Interviewer: The target is a DnaD domain protein from Bacillaceae: MRKQTVAQYFEFLESKGFRLDKDVFRFVQFGQQYTQASDELTIIALEWTLKVQRQFDGSFFLALLEEWKQQQIITRQQARLFMKEKGFINE

The starting minibinder is: PKKSKEVKELARRYLKEAEETGLYFENLTELSEIILKEYPKDFTPWELRGIRTTLKAMKVAAKLPKEEALELLKILAKEIERIVEKDNN

Modelled complex:
Amino acid sequence: MRKQTVAQYFEFLESKGFRLDKDVFRFVQFGQQYTQASDELTIIALEWTLKVQRQFDGSFFLALLEEWKQQQIITRQQARLFMKEKGFINE
Amino acid sequence: PKKSKEVKELARRYLKEAEETGLYFENLTELSEIILKEYPKDFTPWELRGIRTTLKAMKVAAKLPKEEALELLKILAKEIERIVEKDNN
Repeated sequence: MRKQTVAQYFEFLESKGFRLDKDVFRFVQFGQQYTQASDELTIIALEWTLKVQRQFDGSFFLALLEEWKQQQIITRQQARLFMKEKGFINE
Repeated sequence: PKKSKEVKELARRYLKEAEETGLYFENLTELSEIILKEYPKDFTPWELRGIRTTLKAMKVAAKLPKEEALELLKILAKEIERIVEKDNN
């Protein structure tokens, strides 16, 4: 399965009728570079940010990526476990 | 935790100063440091982590070419404003 880039993910969202501010895309690119996150992990962080905060929250997004780097979280399942342990998902 | 009127007023003053002078790095850095030192109880632990992360990120953003750095610092200013103005219910 081909790996999706952050830019391709934003293009996909626009094709579905979502209109994201260009500042959001620029911020996400900066956060990815700042934490040296993969495209996949960056997309996962954005998805969780939107799910939990119900809107783009740049500081929440950055904090997720930084914490995931610190804890060596690199997969979707690891990220979900982290979110569950921090209480962002109800059990 | 609930953000006090005092911390909201502080943030509004620093953000207004940044907008009027263009000195975003200086004002955002000072605001963030005051929040972390003097108003930590107004914020959730995760909000404080977000503010600390943002402070680190501003230092990296400030090293970029001037036009790009300014645009990123303005975005980070909006993020700090949102954190401070958001009430946790």

Designer: All structures and outcomes here are model predictions, with no experimental test behind them.

Interviewer: The first candidate is L76M+I83M, in the binder's fourth helix, where L76 rests against the target's F27 and I83 against its S59. Does it improve binding?

Designer: Yes, an improvement is predicted, and it becomes the current lead. M76 reaches both target F27 and F30, while M83 only grazes S59. Flexible methionine may fit the two rings better, though neither substitution is assessed alone.

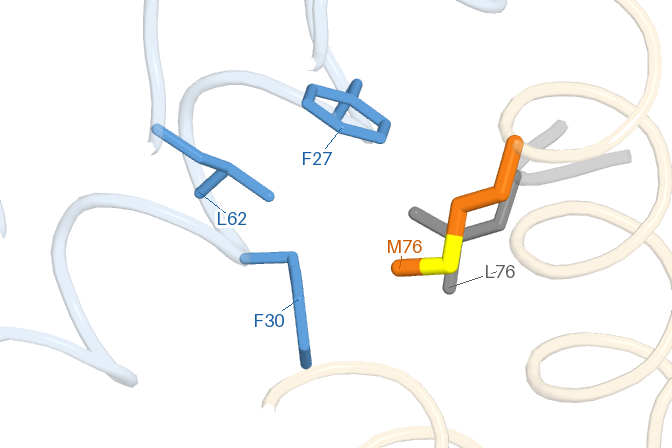
L76M beside target F27, F30 and L62, with the old side chain gray, the new one orange and target residues blue. Dashes in these pictures mark polar contacts in a single prediction; the text goes by what most predictions agree on, which may be fewer bonds.

Interviewer: In the third helix, binder G50 skims target S59 and A63, while the binder's loop residue L64 meets F30. Is G50N+L64M going to bind worse?

Designer: Yes, it is predicted to be worse. N50 settles against target S59, and M64 keeps F30. These contacts don't explain the decline.

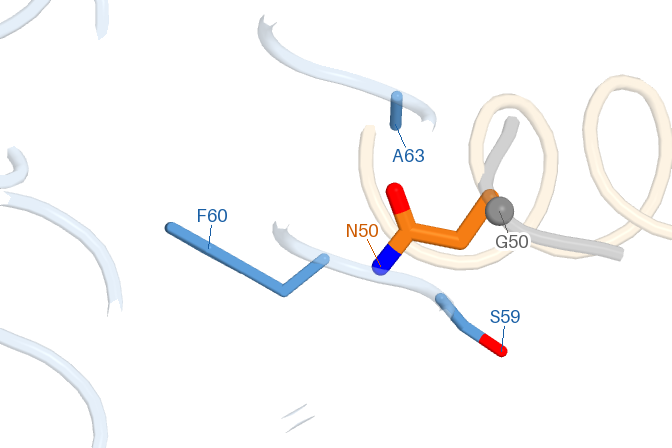
G50N with target S59, F60 and A63.

Interviewer: Binder R49, next to G50, forms salt bridges with target E66 and E67 and a hydrogen bond with Q70. What consequence does R49K+G50W have?

Designer: Predicted binding becomes weaker. W50 hydrogen-bonds to target S59 and lies against F60, but K49 retains only E67. The lost polar links or tryptophan's bulk could be responsible.

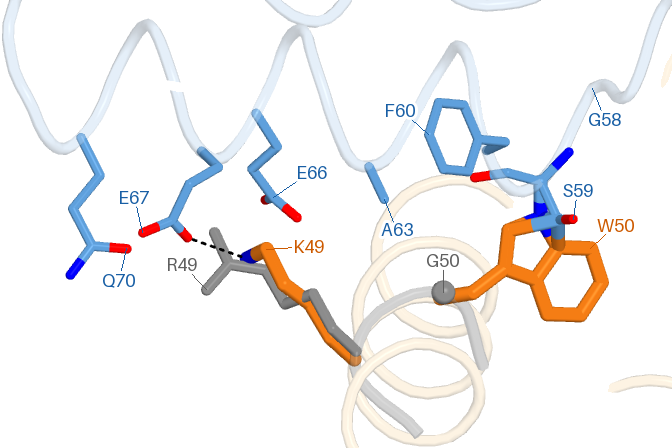
R49K+G50W with target S59, F60, E66, E67 and Q70.

Interviewer: Binder L64 and M76 both touch target F30, and M76 also touches F27. Does L64I+M76Y make a better or a worse binder?

Designer: A worse one, by the prediction. I64 has no stable target contact, and Y76 merely brushes S59. Binder T54 gains target S59 and L62, apparently too little to repay the lost packing on the phenylalanines.

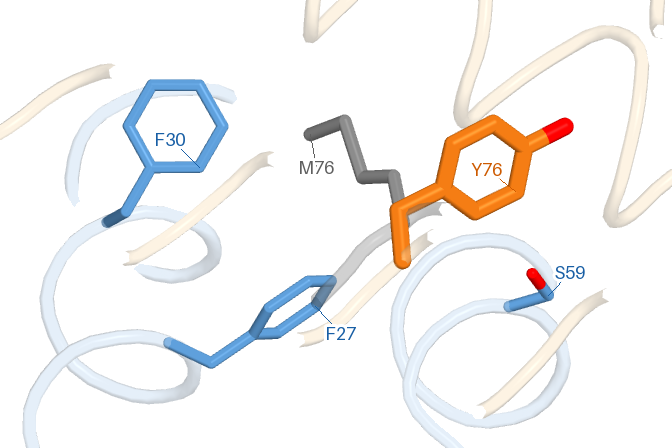
M76Y with target F27, F30 and S59.

Interviewer: Binder E71, in the fourth helix, forms a salt bridge with target R26 but sits near the like-charged D23. Does E71V hold on as well?

Designer: Yes, about as well in the model, so the current lead stays. V71 touches target D23. Losing an attraction and a repulsion together may even out.

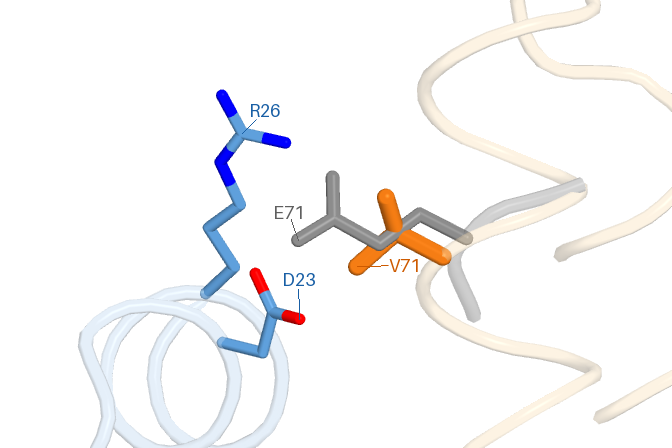
E71V with target D23 and R26.

Interviewer: W46D+E71N changes that glutamate along with binder W46, which sits in the third helix against target F60, A63, L64, E67, F82 and F88. Would it help or hurt?

Designer: It is predicted to hurt badly. D46 hardly reaches target F88, N71 hardly reaches R26, and binder T53 loses its packing against E66. Since position 71 tolerates valine, the likelier cause is a small, charged aspartate facing a hydrophobic cluster.

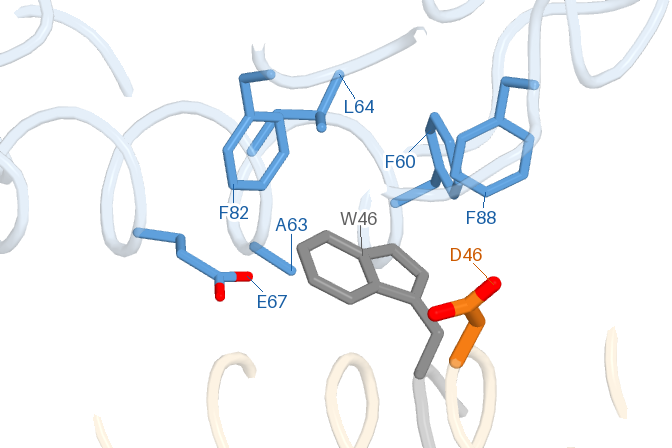
W46D with target F60, A63, L64, F82 and F88.

Interviewer: E71R reverses the binder's charge beside target D23 and R26. Is that an improvement?

Designer: No, computed binding is neither better nor worse. R71 still lies against target R26 despite their like charges, suggesting that the original salt bridge contributes little.

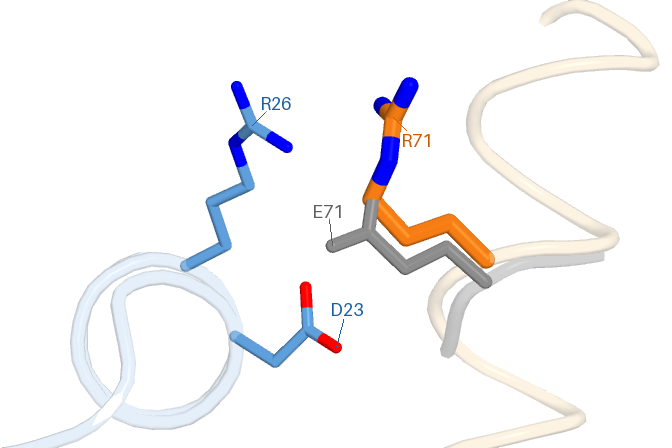
E71R with target D23 and R26.

Interviewer: W46S replaces only the tryptophan that meets the target's cluster around F60, F82 and F88. Will it bind worse?

Designer: Yes, worse in the prediction. S46 just grazes target F60, and binder R49 gains A63 but loses its salt bridge to E67. Serine is probably too small and polar to cover this surface.

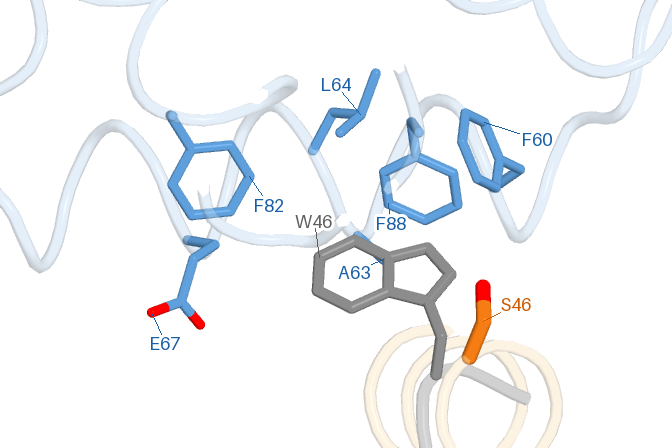
W46S with target F60, A63, L64, F82 and F88.

Interviewer: Binder R49 links to target E66, E67 and Q70, while the binder's loop residue K86 brushes Q53. What does R49K+K86H do to binding?

Designer: Predicted binding is essentially unchanged. K49 keeps the bridge to target E67 and touches A63, while H86 has no lasting contact. Lysine thus seems acceptable, which points toward the tryptophan as the trouble in R49K+G50W.

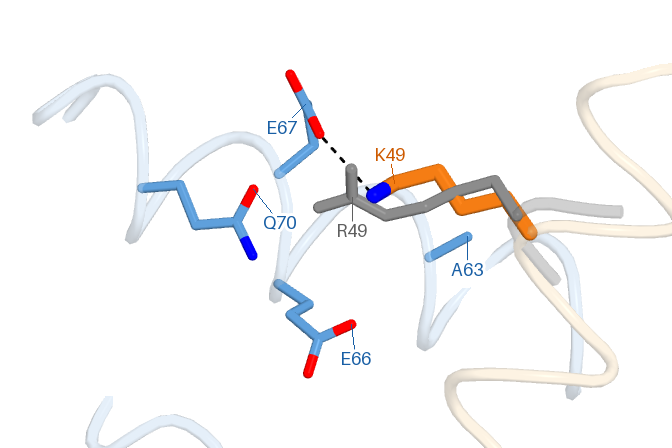
R49K with target A63, E66, E67 and Q70.

Interviewer: Binder A57, in the third helix, meets target F30 and Y34, and L72, in the fourth, meets F27 and F30. Is A57L+L72K a better or a worse binder?

Designer: A worse one, as modelled. L57 adds target L62, but K72 loses F27. Despite gains elsewhere, binder T53 and E79 stop packing against target A63 and G58, respectively. Leucine may crowd a close-fitting spot, though lysine could share the blame.

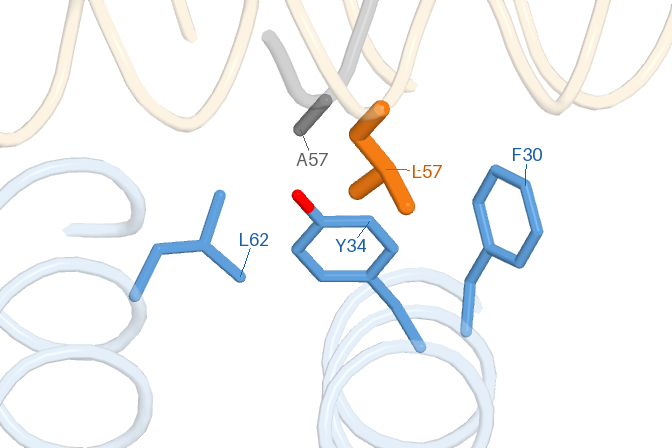
A57L with target F30, Y34 and L62.

Interviewer: Binder T53, in the third helix, touches target L62, A63 and E66, and hydrogen-bonds to E66. Does T53V still hold on as well?

Designer: Yes, the expected hold is about the same, and the current lead stays. Similarly shaped valine keeps target L62 and E66 without the hydrogen bond, so fit may matter more than the hydroxyl.

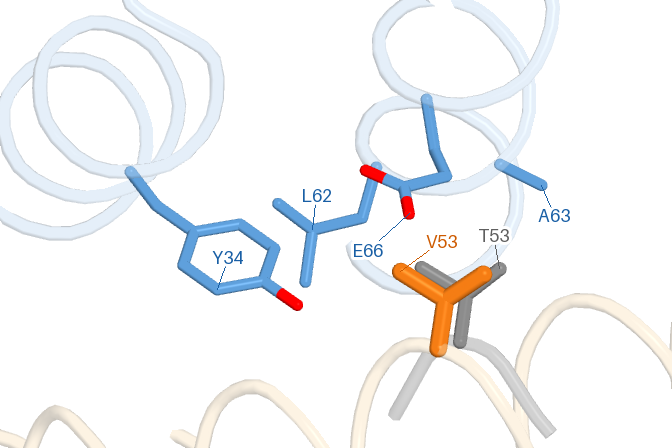
T53V with target Y34, L62, A63 and E66.

Interviewer: G50E adds a side chain where the binder only skims target S59 and A63. Would that help or hurt?

Designer: It is predicted to help greatly, and it joins the current lead. E50 nestles against target S59 and F60, hydrogen-bonding to S59 and the backbone of F60. Glutamate seems to have the reach to make these bonds, outweighing repulsion from the target's nearby D57.

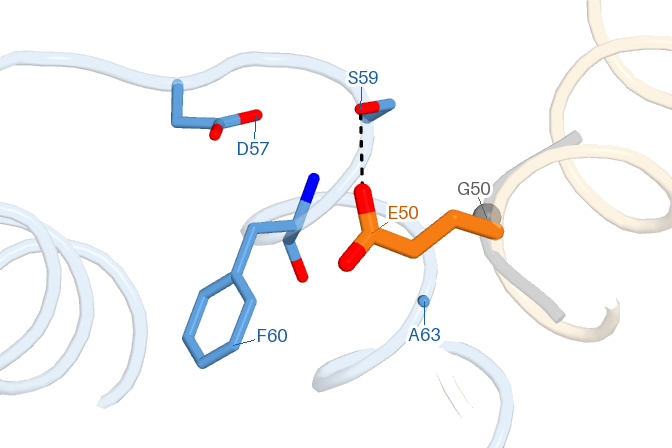
G50E with target D57, S59, F60 and A63.

Interviewer: Binder A57 contacts target F30 and Y34, and M76 contacts F27 and F30. Does A57L+M76L improve on the current lead?

Designer: No, a large regression is predicted. L57 trades target Y34 for L62, and L76 loses F30. Binder A61 and T53 lose packing too. Both candidates carrying A57L disturb its neighbors, which fits crowding, although removing methionine may add to the cost.

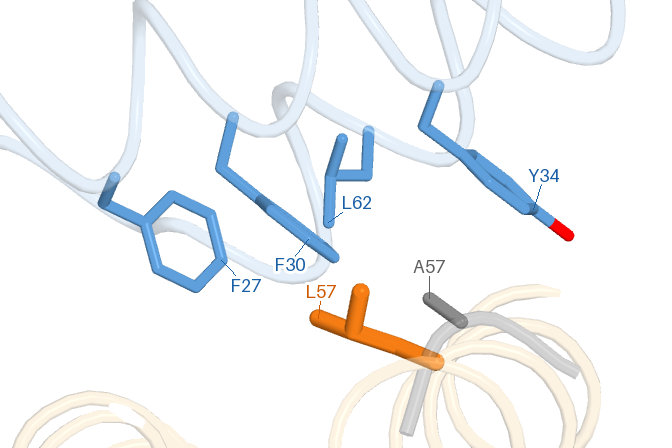
A57L with target F27, F30, Y34 and L62.

Interviewer: W46Y puts another aromatic where tryptophan meets target F60, A63, L64, F82 and F88. Is it going to bind worse?

Designer: Yes, far worse by the prediction. Y46 keeps target F60, A63 and F88 and hydrogen-bonds to the backbone of L64, but loses packing against L64 and F82. The cluster appears to need tryptophan's broader double ring.

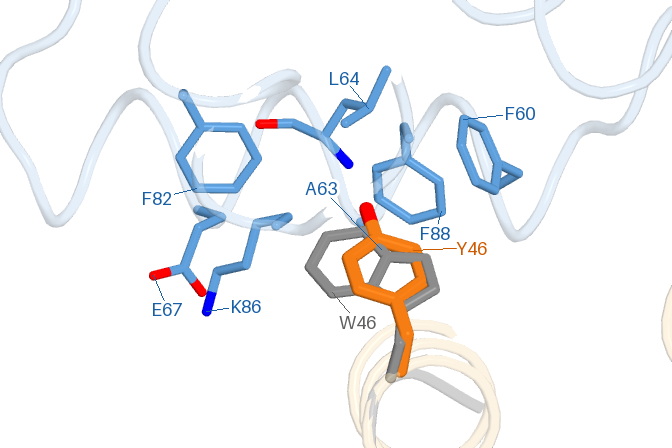
W46Y with target F60, A63, L64, F82 and F88.

Interviewer: Binder K56, in the third helix, pairs with target E66, and I75, in the fourth, touches D23 and F27. What follows from K56R+I75F?

Designer: Computed binding becomes stronger, and both substitutions enter the current lead. R56 keeps the salt bridge, while F75 adds target V24 and F56 to the existing contacts. The ring's wider hydrophobic coverage is a plausible reason, but arginine's share can't be separated out.

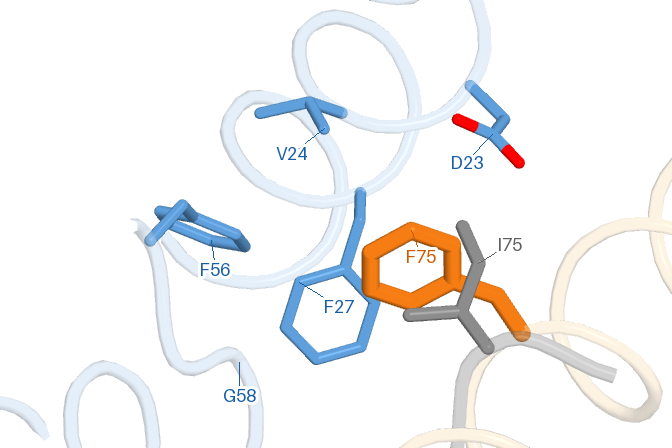
I75F with target D23, V24, F27 and F56.

Interviewer: Binder L72 now lies against target R26, F27 and F30, and R82, on the same helix, hydrogen-bonds to the backbone of F56. Is L72K+R82K better or worse?

Designer: Neither; it stays comparable in the model and isn't carried forward. K72 keeps the same neighbors, probably through the hydrocarbon part of its side chain. K82 only brushes target F56, so that hydrogen bond looks dispensable.

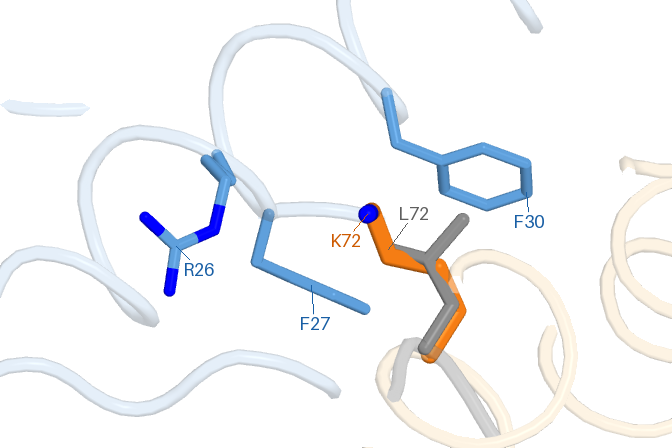
L72K with target R26, F27 and F30.

Interviewer: Binder V60, in the third helix, touches target Y34, while M76 spans F27 and F30. Does V60L+M76I hold on as well as before?

Designer: No, it is expected to hold less well. L60 gains target F30, but I76 loses it. Every replacement of M76 gives up that contact and fares worse, which suggests methionine fits best, though each comes with a second substitution.

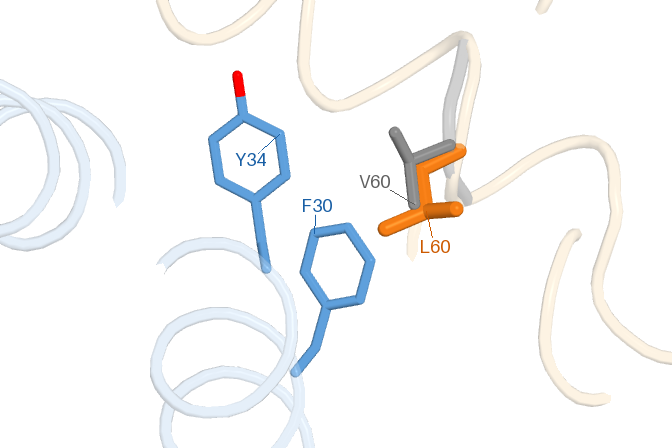
V60L with target F30 and Y34.

Interviewer: Binder E50 hydrogen-bonds to target S59 and the F60 backbone, and A61, further along its helix, meets F30. Would E50D+A61L help or hurt?

Designer: It would hurt greatly, according to the prediction. D50 still touches target S59 but loses both hydrogen bonds and stays near the negative D57. L61 keeps target F30, while binder M76 loses it. Aspartate may be too short and leucine too bulky; their effects aren't separated.

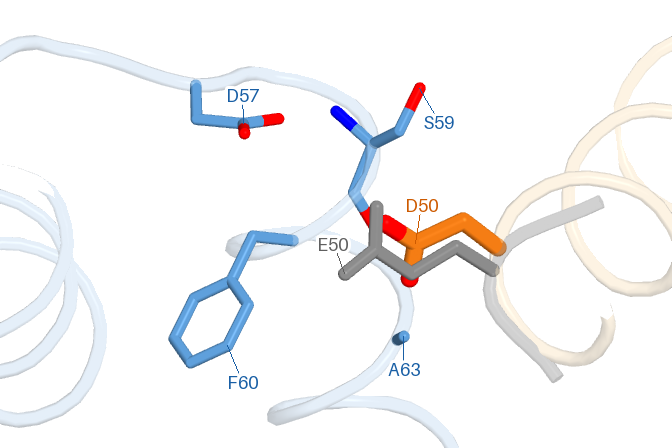
E50D with target D57, S59, F60 and A63.

Interviewer: Binder L72 contacts target R26, F27 and F30, and F75 covers D23, V24, F27 and F56. Does L72Y+F75V represent an improvement?

Designer: No, a predicted regression. Y72 keeps the same partners, but V75 retains only target F27. Binder E79 and R82 also lose their hydrogen bonds to the target backbone. The smaller side chain at 75 is the likelier cause.

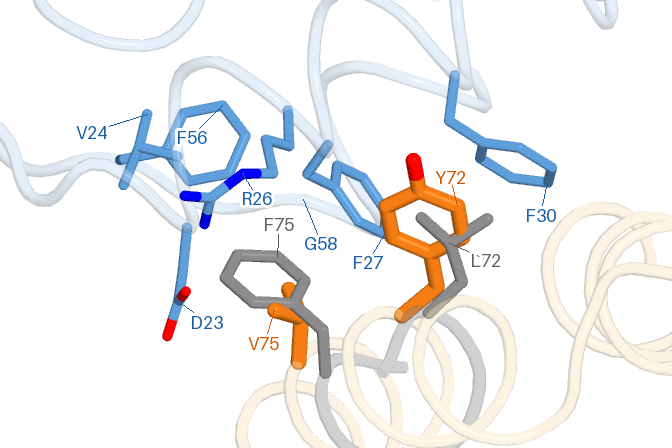
L72Y+F75V with target D23, V24, R26, F27, F30 and F56.

Interviewer: Which design comes out best overall?

Designer: The one carrying G50E+K56R+I75F+L76M+I83M. It is predicted to bind far better than the start, and its interface is modelled with confidence. Its sequence is: PKKSKEVKELARRYLKEAEETGLYFENLTELSEIILKEYPKDFTPWELREIRTTLRAMKVAAKLPKEEALELLKFMAKEIERMVEKDNN

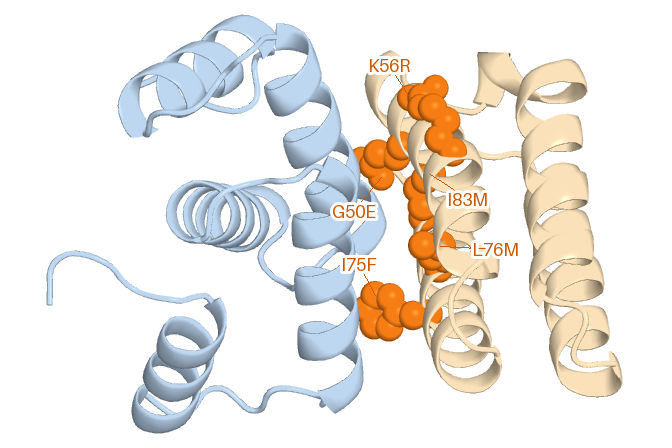
The final complex, with the target pale blue, the binder pale orange and side chains that differ from the start as orange spheres.

Interviewer: What does this target want from a binder?

Designer: The predictions favor an interface carried by the binder's third and fourth helices. The clearest preferences are tryptophan at 46, covering the target's F60, L64, F82 and F88, and glutamate at 50, reaching its S59 and the backbone of F60. Paired substitutions also support phenylalanine at 75, against target V24, F27 and F56, and methionine at 76, across F27 and F30.

Positive side chains at binder positions 49 and 56 complement target E67 and E66. There appears to be latitude at 71, and room for valine at 53 or lysine at 72 and 82. The predictions argue against shrinking W46, even to tyrosine. Less certainly, because these substitutions come in pairs, they discourage leucine in place of the small alanines at 57 and 61, valine at 75, replacing M76, and asparagine, aspartate or tryptophan at 50.